# Designing a minibinder for a Shewanella LON domain

The target is an ATP-dependent protease La (LON) domain protein from Shewanella.

Target sequence: MQLALFPLPICLLPGGFTKLRIFEPRYKRLVSESLSSGMGFGLCMLGENNEPMPVATRVEIIDFEALDDGLLGISIAGIERIEILSWHSESDGLKRGEARILSPWEPSKVNKDHLLLSQRLEEVMHAFPQQQNLNQTADFNDLTWVCQRWLELLPIALVHKQQCYRQDSPDMALALLEQIIEKE

Starting binder: MKVKKVTIEEFEEMMEDLYEEYLENIIVSYLDKETLYKIFEFTIEAYIKLFEDYGDDEVVVVEDED

Nothing here was assayed: all structures and binding effects are model predictions.

## The second strand and second helix

Q: What's the binding verdict on V60->W?

A: Unfavorable: predicted binding is weaker than for the parent sequence, the best design so far. V60, on the binder's second strand, rests against target I180. The variant has no reliable pose, so the contacts can't say why.

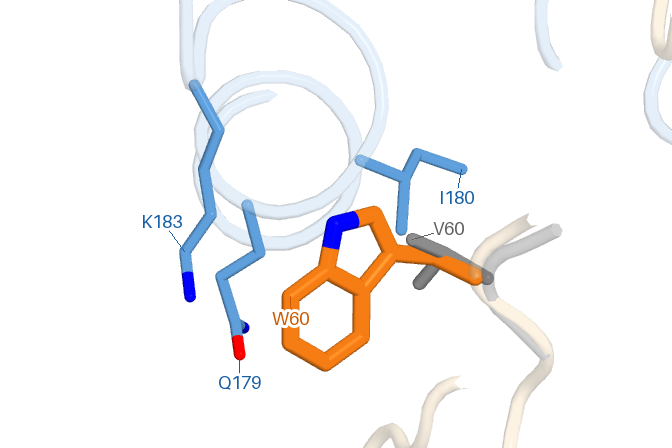
V60->W near target Q179, I180 and K183, with the old side chain gray, the new one orange and target residues blue. The close-ups each come from a single predicted structure, whose polar contacts are dashed; the description keeps to bonds found in a majority of the models.

Q: Does the T35->S variant hold onto the target as well as before?

A: About as well, the model says, so the parent stays. In the second helix, T35 only grazes target K19 and R21. Serine packs against R21, while binder L36 loses target P9, perhaps an even trade.

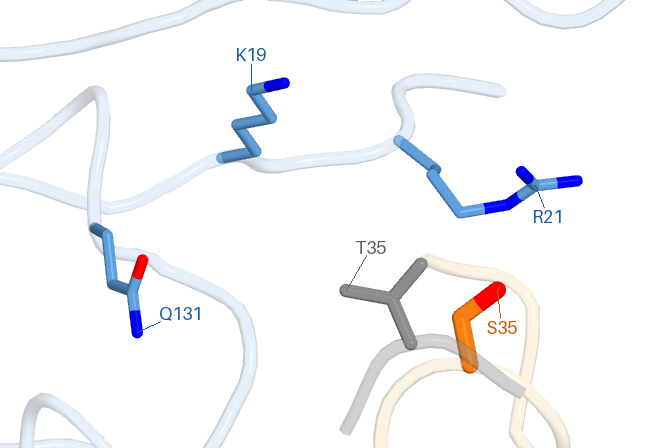
T35->S beside target K19, R21 and Q131.

Q: What verdict would you give L18->W + D32->E + L36->F + L50->D?

A: Very unfavorable; predicted binding drops sharply, with no dependable pose. The leucines contacted target A157, P9 and the V124/W150 patch, respectively, and D32 paired with target R21. Burying aspartate in that greasy patch could be costly, but no mutation is isolated.

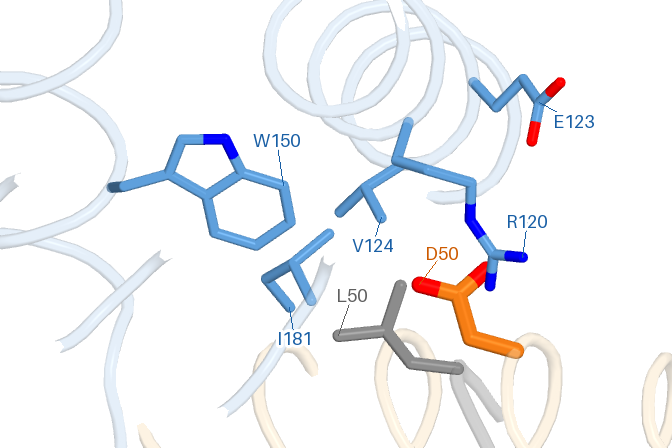
L50->D near target R120, V124 and W150, with the variant laid onto the earlier pose.

## Around target P9 and L158

Q: What's the verdict on L36->Q?

A: Unfavorable: weaker predicted binding, and an uncertain placement. L36 sits against target P9, whose nonpolar ring probably suits a hydrocarbon better than an amide.

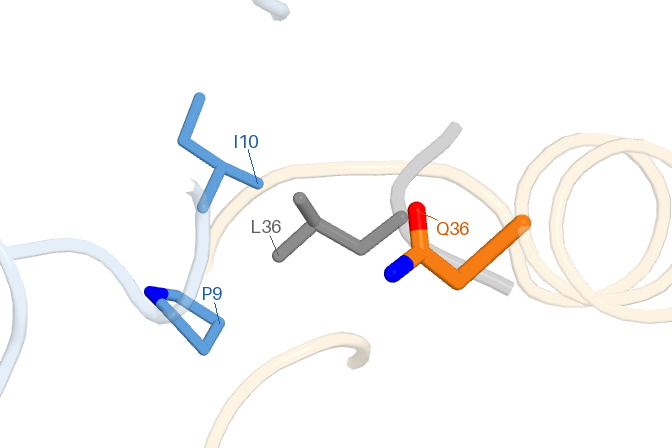
L36->Q beside target P9 and I10.

Q: Does M1->Y + F11->I + I26->M + F51->A hold on as well as the parent?

A: No, far less well in the prediction, and no clear pose emerges. M1 lay against target H160, M172 and L176, F11 against P155, and I26 against P9, while F51 skimmed I180. Several hydrophobic contacts change together, so blame can't be assigned.

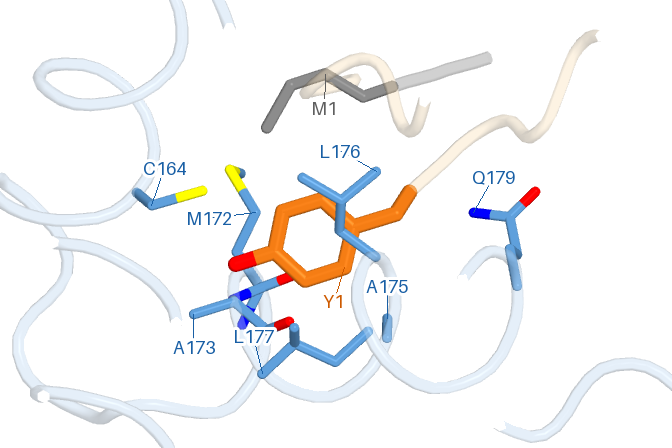
M1->Y near target M172, L176 and Q179, with the variant laid onto the earlier pose.

Q: How would you judge Y22->F?

A: Very unfavorable; computed binding falls steeply and the pose becomes unreliable. Y22, in the first helix, packs against target P9 and L158 and hydrogen-bonds to the L158 backbone. Phenylalanine lacks only the hydroxyl, suggesting that this bond is an anchor.

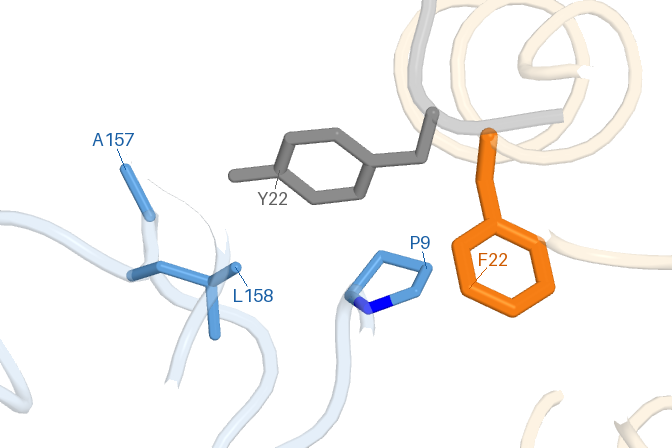
Y22->F beside target P9, A157 and L158.

Q: And the verdict on Y22->H?

A: Unfavorable: weaker predicted binding, though the drop is smaller than with phenylalanine. Again the placement is unresolved. Histidine can donate a hydrogen bond, but may be too short to replace tyrosine's.

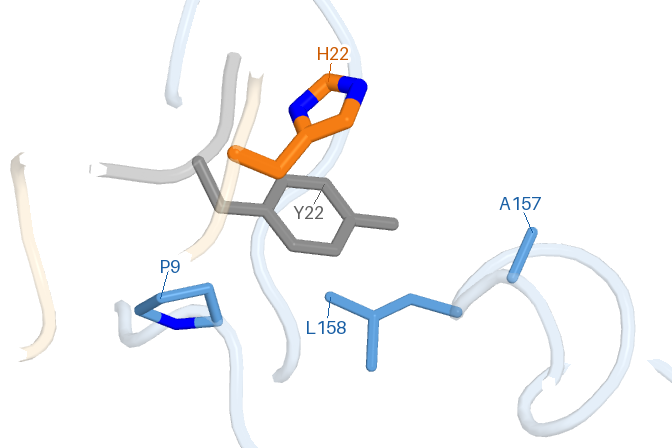
Y22->H beside target P9, A157 and L158.

## The loop, helices and strands

Q: Does S29->N + Y30->S + A46->I + Y54->Q keep its hold?

A: Yes, about equally in the model, and the parent stays. Loop position 29 touches the target only lightly either way, and position 30 trades target E24 for F23. I46 adds target V124 to its F128 contact, while Q54 loosens from target R120. Gains and losses may cancel.

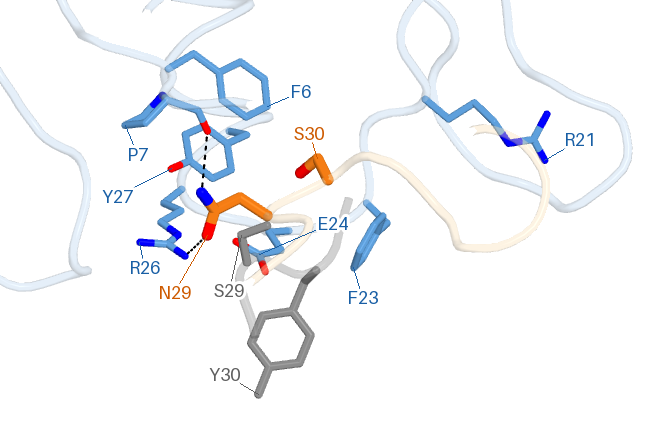
S29->N + Y30->S near target F23, E24, R26 and Y27.

Q: What verdict would you give K5->Y?

A: Unfavorable; predicted binding goes down. K5, on the first strand, has no steady target contact and the variant has no trustworthy pose, leaving the loss unexplained.

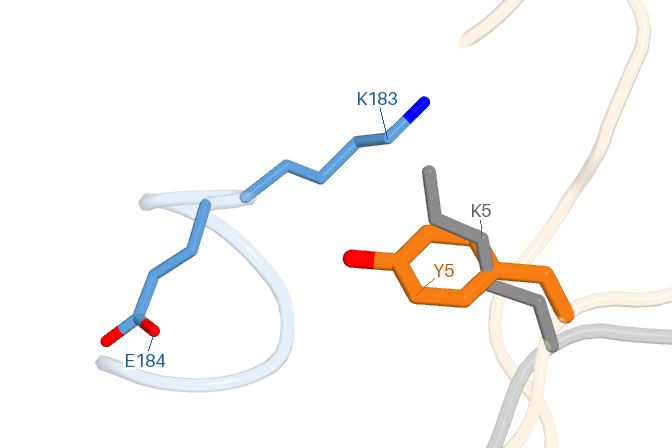
K5->Y near target K183 and E184.

Q: What's the binding verdict on V28->I + L36->I + T43->H + V60->W?

A: Favorable: stronger predicted binding, making this the parent sequence. I28, like the valine, makes no lasting contact. Position 36 stays hydrophobic and shifts from target P9 to I10, position 43 moves from target P155 to L153, and W60 keeps target I180. Elsewhere, binder Y30 gains a hydrogen bond to the target's P7 backbone.

No single mutation earns the credit. V60->W fared worse alone, so either its effect depends on context or the others outweigh it.

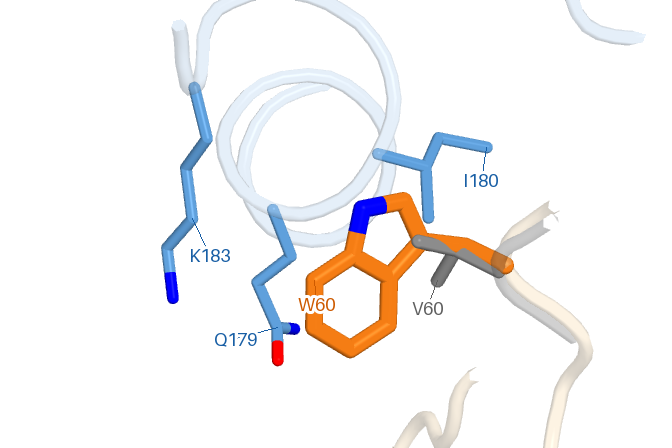
V60->W beside target Q179, I180 and K183.

Q: Does M1->Q + T35->E + K49->M + W60->R hold on as well as this parent?

A: No, the model has it binding much less well, without a settled pose. M1 contacted target H160, Q163, L176 and Q179, T35 met R21, K49 lay along A127 and F128, and W60 covered I180. Polar replacements at 1 and 60 may spoil hydrophobic packing, though neither is tested alone.

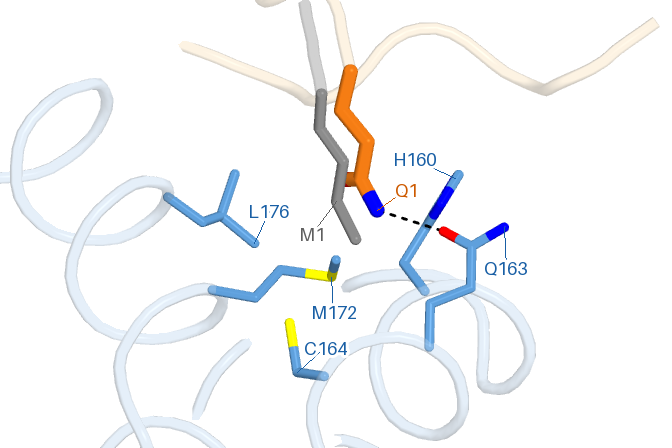
M1->Q near target H160, Q163, M172 and L176.

Q: How would you judge D32->G?

A: Very favorable; predicted binding rises sharply, and this becomes the parent. D32, early in the second helix, formed a salt bridge with target R21, which glycine hardly reaches. Binder Y30 loses contacts too, but I26 gains target L46, I28 gains E24, and M1 regains M172. Glycine's flexibility may let the neighboring loop settle better, outweighing the salt bridge.

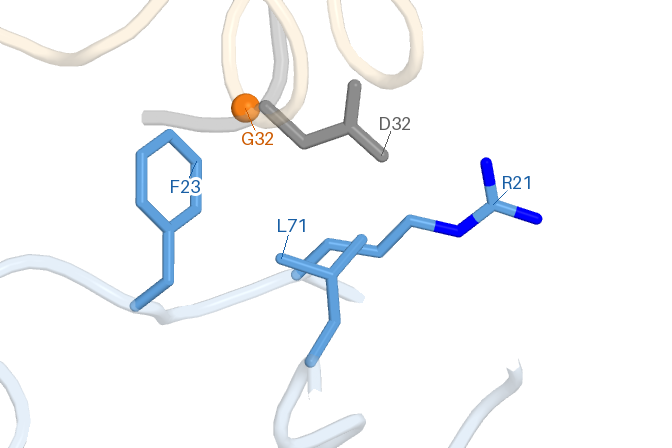
D32->G near target R21, F23 and L71.

Q: What's the verdict on E13->K?

A: Very unfavorable: much weaker predicted binding. Neither side chain at this first-helix position steadily contacts the target. Binder M1 loses target Q163 and Q179, and L18 loses A157, while Y30 gains contacts. The charge reversal may act indirectly, but the contacts don't show how.

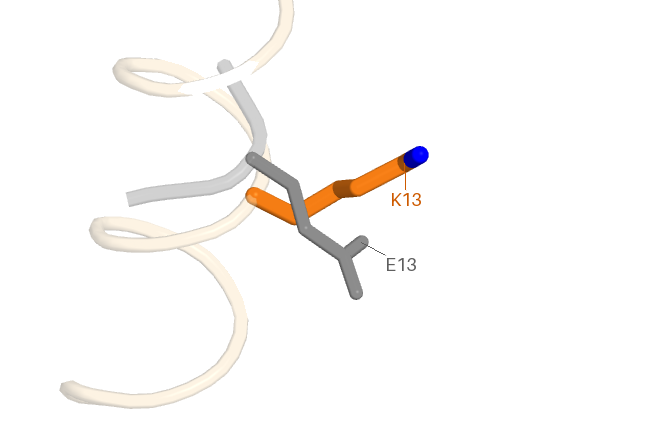
E13->K, with no target residue close enough to draw.

Q: Does the I27->D variant hold on as well as before?

A: Yes, and even better by prediction, so it becomes the parent. In the loop, I27 merely leaned on target R26. Aspartate forms a salt bridge with that arginine and adds a hydrogen bond through its own backbone. The charge match likely explains the gain, despite binder M1 losing target M172.

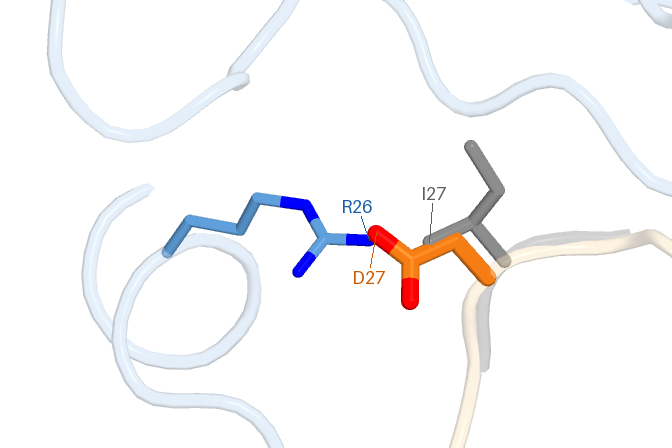
I27->D beside target R26.

Q: What verdict would you give L23->D + I26->M + K38->M + F42->P?

A: Very unfavorable; modelled binding falls a long way. Position 23 loses its faint touch on target P9, M26 keeps target P9 and L46, and position 38 stays clear. F42 packed against target F128, Q131 and L153, whereas proline only brushes that area and can distort a helix. It is a plausible culprit, but isn't isolated.

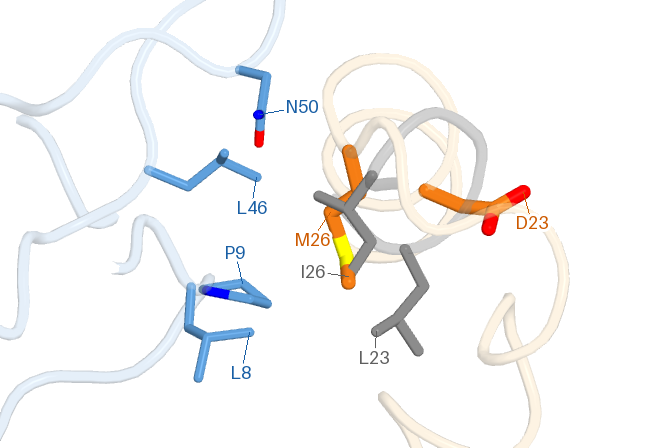
I26->M + L23->D near target L8, P9, L46 and N50.

## What this target wants

The best design carries I27->D + V28->I + D32->G + L36->I + T43->H + V60->W. It has a confidently modelled interface and is predicted to bind far better than the start.

Final binder: MKVKKVTIEEFEEMMEDLYEEYLENIDISYLGKETIYKIFEFHIEAYIKLFEDYGDDEVWVVEDED

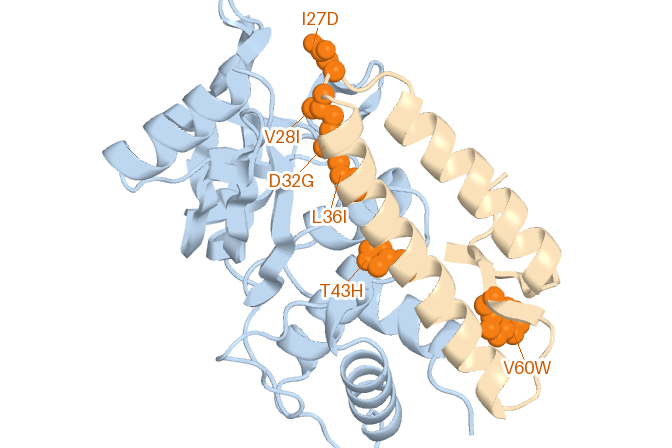
The final complex, with the target pale blue, the binder pale orange and changed side chains as orange spheres.

The predictions favor tyrosine at binder position 22, hydrogen-bonded to the target's L158 backbone, aspartate at 27 facing target R26, and glycine at 32.

Much of the remaining modelled interface is hydrophobic. Binder I26, I36 and F40 surround target P9; F11, M15 and Y47 meet P155; F42 and L50 cover F128 and V124/W150; and M1, V3, W60 and V62 line the L176–I180 stretch. H43 and W60 are supported only as part of their combination.

The predictions argue against phenylalanine or histidine at 22, glutamine at 36, tyrosine at 5 and lysine at 13. More tentatively, they discourage charges in the hydrophobic patches and proline at 42.